# Fitting a minibinder to the ATP synthase epsilon chain

Let's begin with a phenylalanine. It sits on a strand of our target, the ATP synthase epsilon chain from Hyphomicrobiales, in a hydrophobic patch bordered by acidic side chains.

Here is the target: MAKSFLFELVSPEQLLLSEQAQEVVLPGSEGYMTILPDHSPVMTSVTPGVITVKTATGQMSFVVYGGFADINRHGCSLLAESAVSLEKFDEQDLERRINEARDVFNEAENDEARNKAEDFLHQLTSVENVISTI

And here is our starting minibinder, 66 residues long: DEEEKVLAELKEAINKLSKYLRKEARKLIESLIKEAGDDPEKWKEIFRLLFPLMKEQAIEEQKANQ

A model of the two together, with the target as the first chain:
């Protein structure tokens, strides 16, 4: 029997996935990280990027625009601010989000806010590059 | 007829409530991301309470959009 863990991906609009996964790759706060069965417990924010999920039957990918993940011995629960399956990815929606993030950067009130907005903007603008590598 | 009018009014009210709930859910998630960015473990208990509620709400939202 292959090892697996429950992976659930939820956004306000839908339950995108609730399945046993063999591997999940997600964009954590410190960079992309790989989640395997029996992964050490960790909580992480999820940055804009691509989530890849390997199951017994195949592989699925999702574009995520921010979120928070709880990784523990029971599985991985990811609450996304916004997410979409790769098949439904819309480049114009990404461009709109980039423009909004650019405005936040330009209107930042202090250096801390500006630095965070810059990181977010960079992560958003990198999404298409990440998509091209899968 | 009277039944059709009442049903239409209920559907419209449900749609407005659904929009409001989605907006509030995004605000809560956004706040969690901002607060947890400095110390993710601090918000563990809140996340574990919030996640099943958000999952249930998301399932209901999918039904409303069909």
């Amino acid at each position: 029997m292959a090892k697996s863990f429950l992976f659930e991906l939820v956004s306000p609009e839908q339950l995108l996935l609730s399945e046993q996964a063999q591997e999940v790759v997600l964009p954590g706060s410190e960079g992309y990280m790989t989640i395997l069965p029996d992964h050490s417990p960790v909580m992480t924010s999820v940055t804009p990027g691509v989530i890849t999920v390997k199951t017994a039957t195949g592989q699925m990918s999702f574009v995520v625009y921010g979120g928070f993940a709880d990784i523990n011995r029971h599985g991985c629960s990811l609450l996304a601010e916004s997410a979409v399956s790769l098949e439904k990815f819309d480049e114009q929606d990404l461009e709109r989000r980039i423009n909004e993030a650019r405005d936040v950067f330009n209107e930042a009130e202090n250096d801390e806010a500006r630095n965070k907005a810059e990181d977010f903007l960079h992560q958003l603008t990198s999404v298409e590059n990440v998509i091209s590598t899968i | 007829d009277e039944e059709e009018k009442v049903l239409a009014e209920l559907k419209e009210a449900i749609n407005k409530l659904s929009k409001y709930l989605r907006k509030e859910a995004r605000k809560l998630i956004e706040s969690l991301i901002k607060e947890a960015g400095d110390d993710p473990e601090k918000w563990k208990e809140i996340f574990r309470l919030l996640f099943p509620l958000m999952k249930e709400q998301a399932i209901e939202e999918q039904k409303a959009n069909q």

That phenylalanine is target F68. The binder's second and third helices cover it, along with target V10, P12, M43 and L79, while binder R26, R48 and K55 form salt bridges with target E13, D70 and E8, respectively.

Every structure here is a model, and every effect on binding is computed rather than measured. Each mutant is built on the running best, and all replacements are in the binder.

## 1. Positions 36, 61 and 62

We start with A to V at position 36, E to L at 61 and Q to L at 62. Versus the running best, our starting design, this mutant is probably a much weaker binder.

Binder A36 originally touches target F68, E61 touches target E13, and Q62 hydrogen-bonds to the backbone of target L15. A leucine side chain cannot make that bond, but the mutant cannot be placed reliably, so the cause stays open.

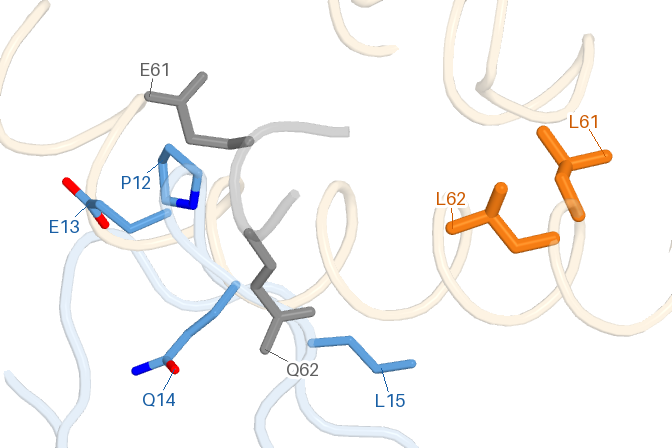
Q to L at 62 and E to L at 61, overlaid on the earlier pose near target E13, Q14 and L15, with old side chains gray, new ones orange and target residues blue. In every panel, a dashed line is a polar contact in that particular model; only those that persist from model to model count as bonds in the text.

## 2. Positions 18 and 62

Assuming the binder acquires S to Q at position 18 and Q to E at 62, the complex is predicted to be far less stable.

Position 18 has no lasting contact either way, and binder E62 keeps the contacts with target Q14 and L15. Elsewhere, binder P40 leaves target M43 and F68, which hardly explains so large a drop.

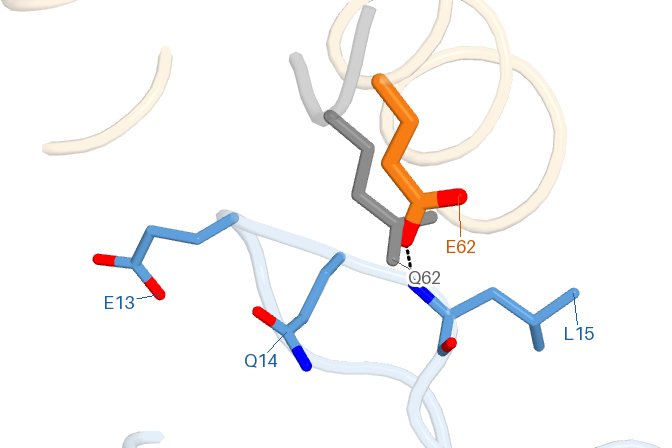
Q to E at 62, beside target E13, Q14 and L15.

## 3. Positions 29, 47 and 51

Under I to Y at position 29, F to N at 47 and F to D at 51, modelled binding is far worse.

All three original side chains lie against target L79, with binder F47 also covering target F68 and binder F51 target V10. No trustworthy pose emerges. Polar groups plausibly suit this greasy surface poorly, though we cannot blame any one replacement.

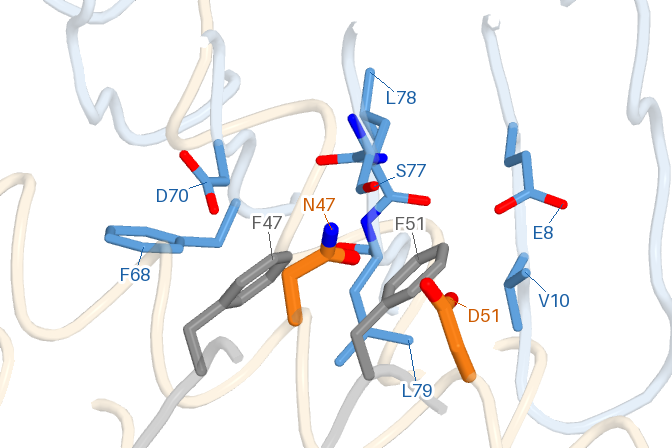
F to D at 51 and F to N at 47, overlaid on the earlier pose near target V10, F68 and L79.

## 4. Positions 33 and 51

Once we consider I to M at position 33 and F to L at 51, binding is expected to decrease relative to the running best.

The binder shifts, and its residue 33 trades target G66 and G67 for P12, L79 and E81. Binder L51 keeps target E8 and V10 but loses S77, L78 and L79, suggesting that leucine lacks the ring's reach.

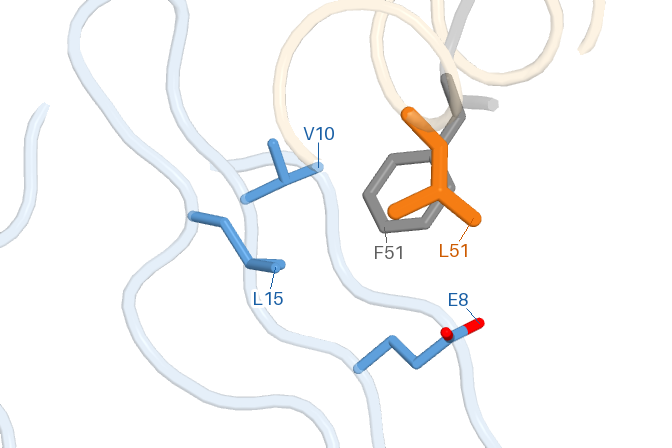
F to L at 51 near target E8, V10 and L15, with the old binder overlaid on the new pose.

## 5. Positions 54 and 62

Now take M to F at position 54 and Q to E at 62. Versus the running best, this mutant is probably a much stronger binder.

Binder M54 touches only target L79, whereas F54 adds target V10, S11 and P12. Binder E62 stays against target Q14 without the backbone hydrogen bond. The pose also changes: binder R26 loses its salt bridge, and the first helix engages, with binder E9 hydrogen-bonding to target S45. The ring may encourage this seating, but its effect isn't isolated. We carry both replacements forward.

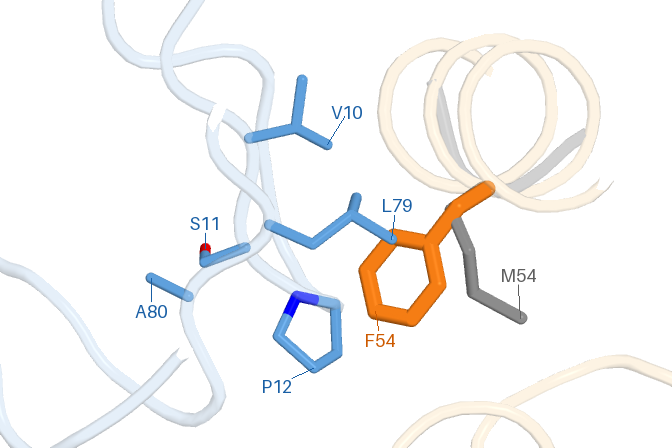
M to F at 54, beside target V10, S11, P12 and L79.

## 6. Positions 6, 10 and 54

Assuming the binder acquires V to I at position 6, L to I at 10 and F to L at 54, the modelled complex is about as stable as before.

Position 6 still grazes target M43, position 10 keeps target F68 but loses M43, and position 54 retains only target L79. These losses apparently cost little here. The running best stands.

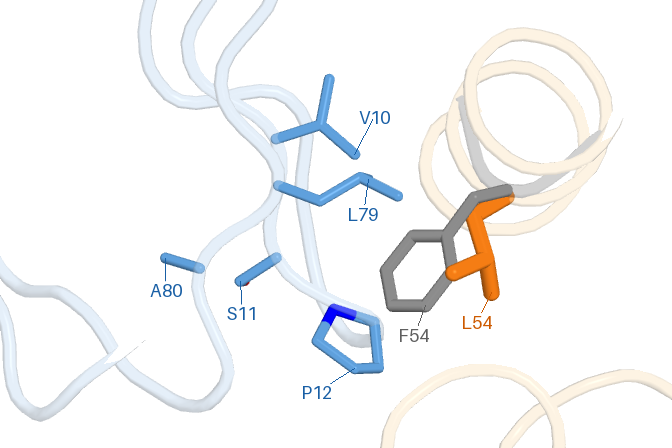
F to L at 54, beside target V10, P12 and L79.

## 7. Positions 20 and 37

Under Y to S at position 20 and G to E at 37, predicted binding is much worse.

Binder Y20 rests on target P12, a contact the small serine gives up. Binder E37, in a loop, newly meets target S45 and F68, while the pose moves and binder E9 loses target S45. Either replacement might unseat the first helix.

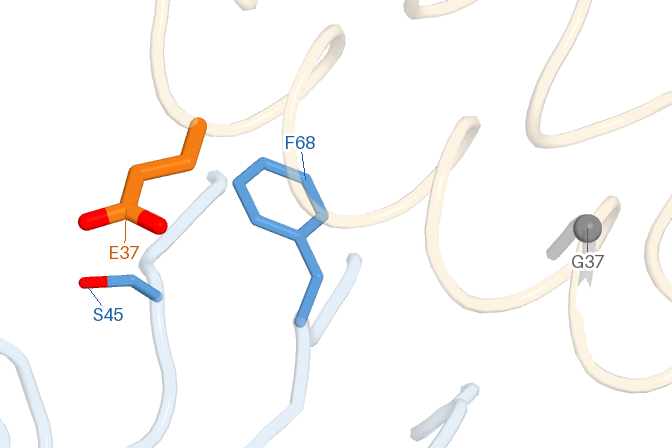
G to E at 37 near target S45 and F68, with the old binder overlaid on the new pose.

## 8. Positions 2 and 54

Once we make E to D at position 2 and F to L at 54, binding is expected to fall far below the running best.

Binder D2 escapes the like charge of target E30, and binder L54 again reaches only target L79. This time the pose shifts, taking binder E9 off target S45 and binder L10 off target M43. Since mutant 6 tolerates L54, that leucine alone cannot explain the fall.

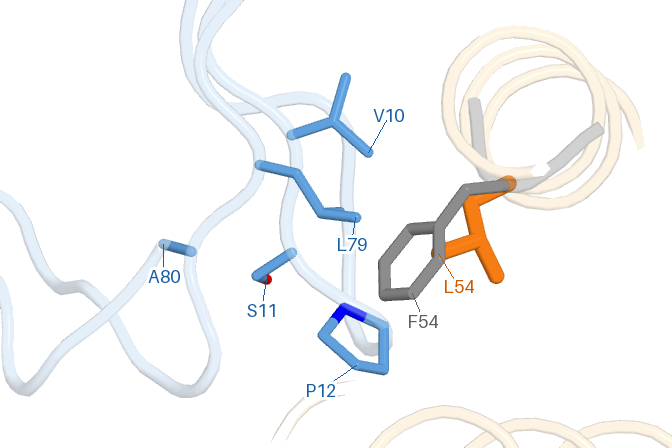
F to L at 54, with target V10, S11, P12 and L79.

## 9. Positions 20 and 55

Next come Y to Q at position 20 and K to Q at 55. Versus the running best, this mutant is probably the weaker binder by far.

We remove both the ring on target P12 and the positive charge paired with target E8. Either could matter, but there is no dependable structure to inspect.

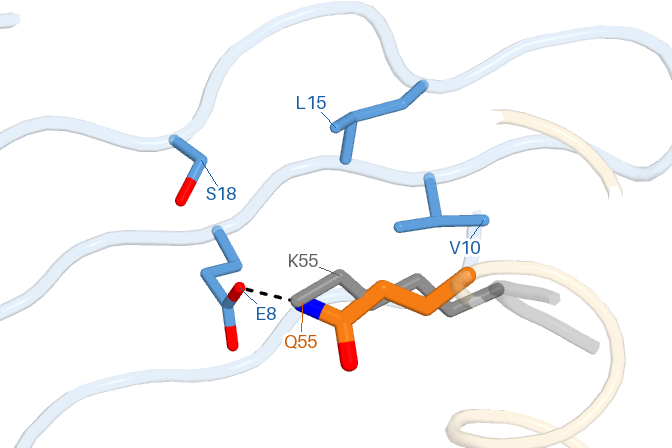
K to Q at 55, beside target E8, V10 and L15.

## 10. Positions 13, 16 and 48

Assuming the binder acquires A to M at position 13, K to R at 16 and R to F at 48, we expect a less stable complex.

Binder M13 adds target G67, and binder R16 gains a salt bridge with target E81. But binder F48, lying against target M43 and D70, cannot pair with the aspartate's charge as arginine does. That may outweigh the gains, as may the packing lost by binder L10 and F54.

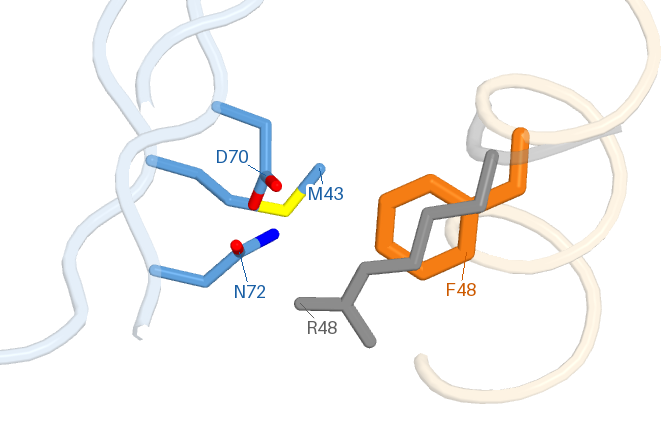
R to F at 48, beside target M43, D70 and N72.

## 11. Positions 16, 50 and 54

Under K to Y at position 16, L to V at 50 and F to Q at 54, computed binding is far worse.

Position 16 lets go of target E81, and the shorter binder V50 only brushes target L79. Binder Q54 hydrogen-bonds to the backbone of target S11 and P12, but the pose shifts and binder E9 leaves target S45. The new bonds seem not to repay these losses.

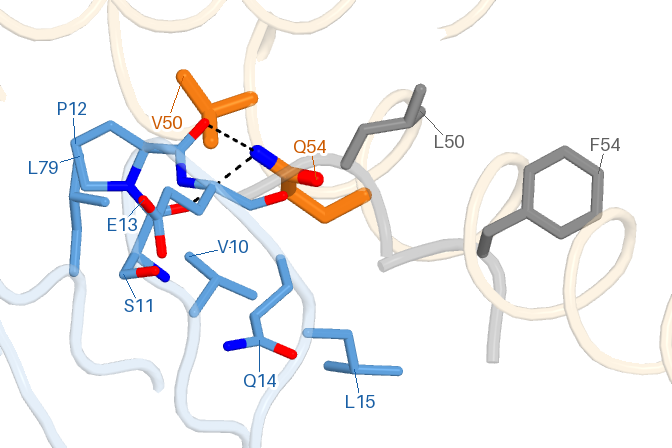
F to Q at 54 and L to V at 50 near target S11, P12 and L79, with the old binder overlaid on the new pose.

## 12. Positions 52, 54 and 58

Once we consider P to Q at position 52, F to M at 54 and A to V at 58, binding is expected to increase relative to the running best.

Binder A58 touches only target Q14, while the larger V58 spans target P12 through L15. Binder M54 keeps target V10, P12 and L79, although binder E62 slips off target Q14. Binder Q52 scarcely reaches target E8, but removing a proline may steady the third helix. We cannot divide the credit, and all three replacements go forward.

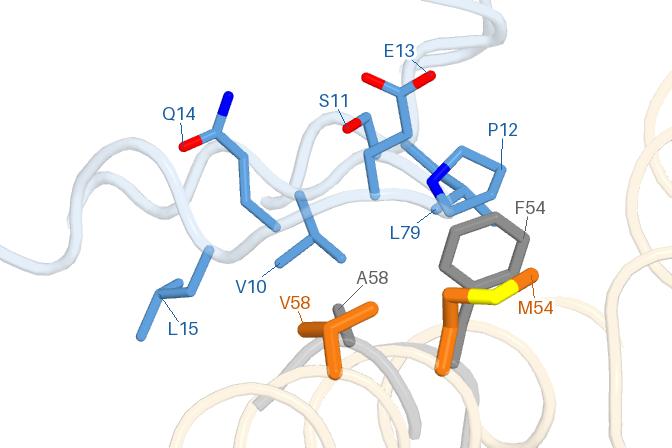
A to V at 58 and F to M at 54, beside target V10 through L15 and L79.

## 13. Positions 9, 17 and 54

Now try E to Q at position 9, L to F at 17 and M to L at 54. Versus the running best, this mutant is probably about as good a binder.

Binder Q9 preserves the hydrogen bond to target S45, and binder F17 adds target P12 and A80. Meanwhile, position 54 loses target L79, and binder K5 loses a salt bridge with target E30. We keep none of these replacements.

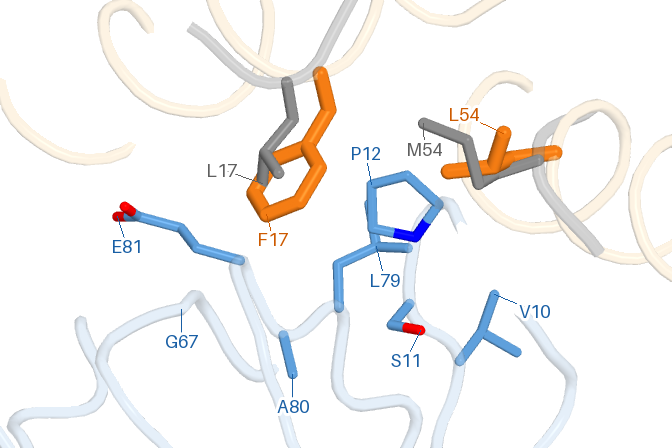
L to F at 17 and M to L at 54, beside target V10, P12, L79 and E81.

## 14. Positions 51, 55 and 59

Assuming the binder acquires F to L at position 51, K to P at 55 and I to L at 59, the predicted complex is far less stable.

Beforehand, binder F51 reaches across to target L79, K55 pairs with target E8, and I59 touches target L15. The mutant's placement is uncertain. Proline removes the charge and may distort the helix, perhaps compounding the loss of the ring.

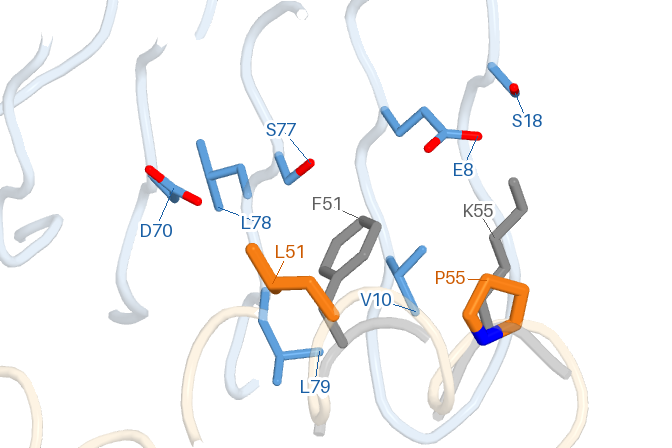
F to L at 51 and K to P at 55, overlaid on the earlier pose near target E8, V10 and L79.

## 15. Positions 9 and 54

Under E to Q at position 9 and M to L at 54, modelled binding is essentially unaffected, and the running best stays.

Binder Q9 again bonds to target S45, so a charge seems unnecessary there. Binder L54 holds target P12 and L79 but loses V10. This is mutant 13 without binder F17, so that ring's extra contacts bring no evident benefit.

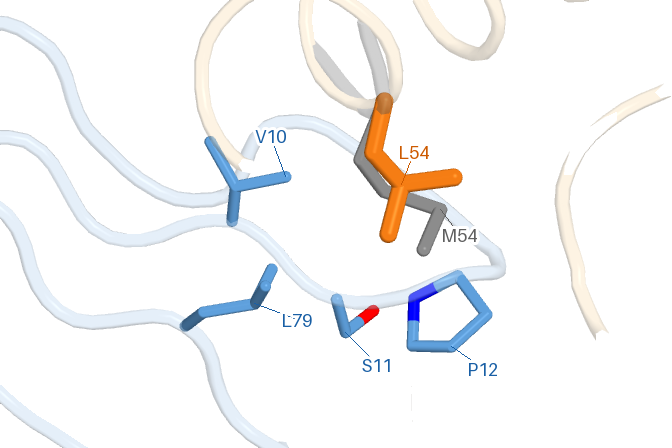
M to L at 54, beside target V10, P12 and L79.

## 16. Positions 52 and 62

Once we make Q to E at position 52 and E to K at 62, binding is expected to stay roughly level with the running best.

Binder E52 puts a like charge near target E8, and position 62 loses its hydrogen bond to the backbone of target L15. Perhaps water softens both changes at the interface's edge. Neither is kept.

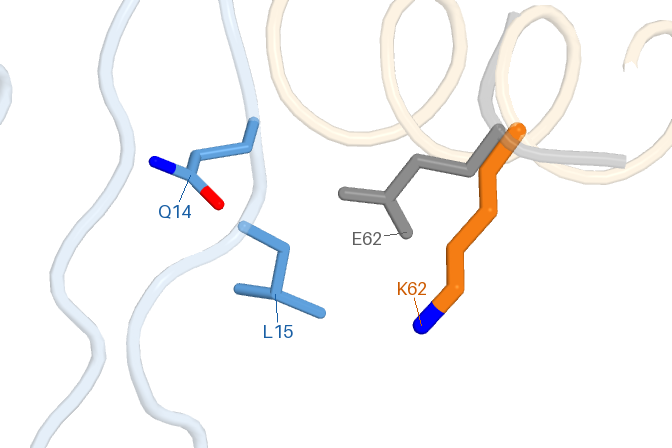
E to K at 62, beside target Q14 and L15.

## What this target wants

Our overall best is mutant 12: DEEEKVLAELKEAINKLSKYLRKEARKLIESLIKEAGDDPEKWKEIFRLLFQLMKEQVIEEEKANQ

It is predicted to bind far better than the start, yet differs only by P to Q at position 52, A to V at 58 and Q to E at 62. Its first and third helices now form the interface.

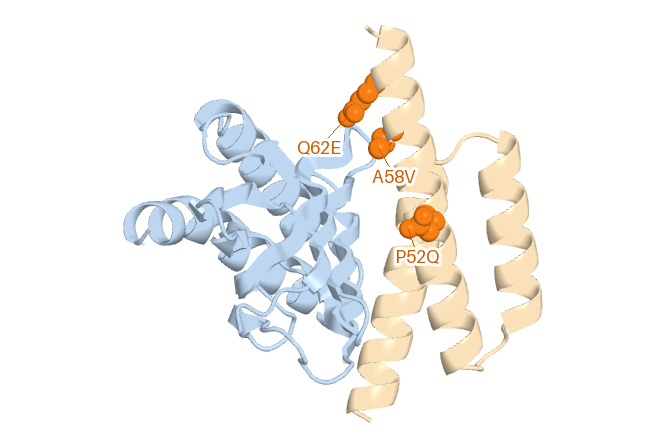
The final complex, with the target pale blue, the binder pale orange and the side chains that differ from the start as orange spheres.

The predictions favor a hydrophobic center, with aromatic binder F47 and F51, supported by L50, around target L79. Position 54 accepts methionine or phenylalanine, and leucine in most combinations tried. Binder V58 and I59 extend the nonpolar cover to target L15. On the first helix, binder L10 and A13 meet our opening phenylalanine, L17 meets target L79, and Y20 offers a ring to target P12.

Around that center, the models favor positive charges: binder K5, K16, R48 and K55 facing target E30, E81, D70 and E8, respectively. Either glutamate or glutamine at position 9 can hydrogen-bond to target S45, and positions 52 and 62 look tolerant in the final design.

The warnings are tentative, because the replacements come in groups. The predictions disfavor mutants that put polar side chains in the center, remove the rings at positions 20 and 51, neutralize positions 48 or 55, or bring proline into the third helix.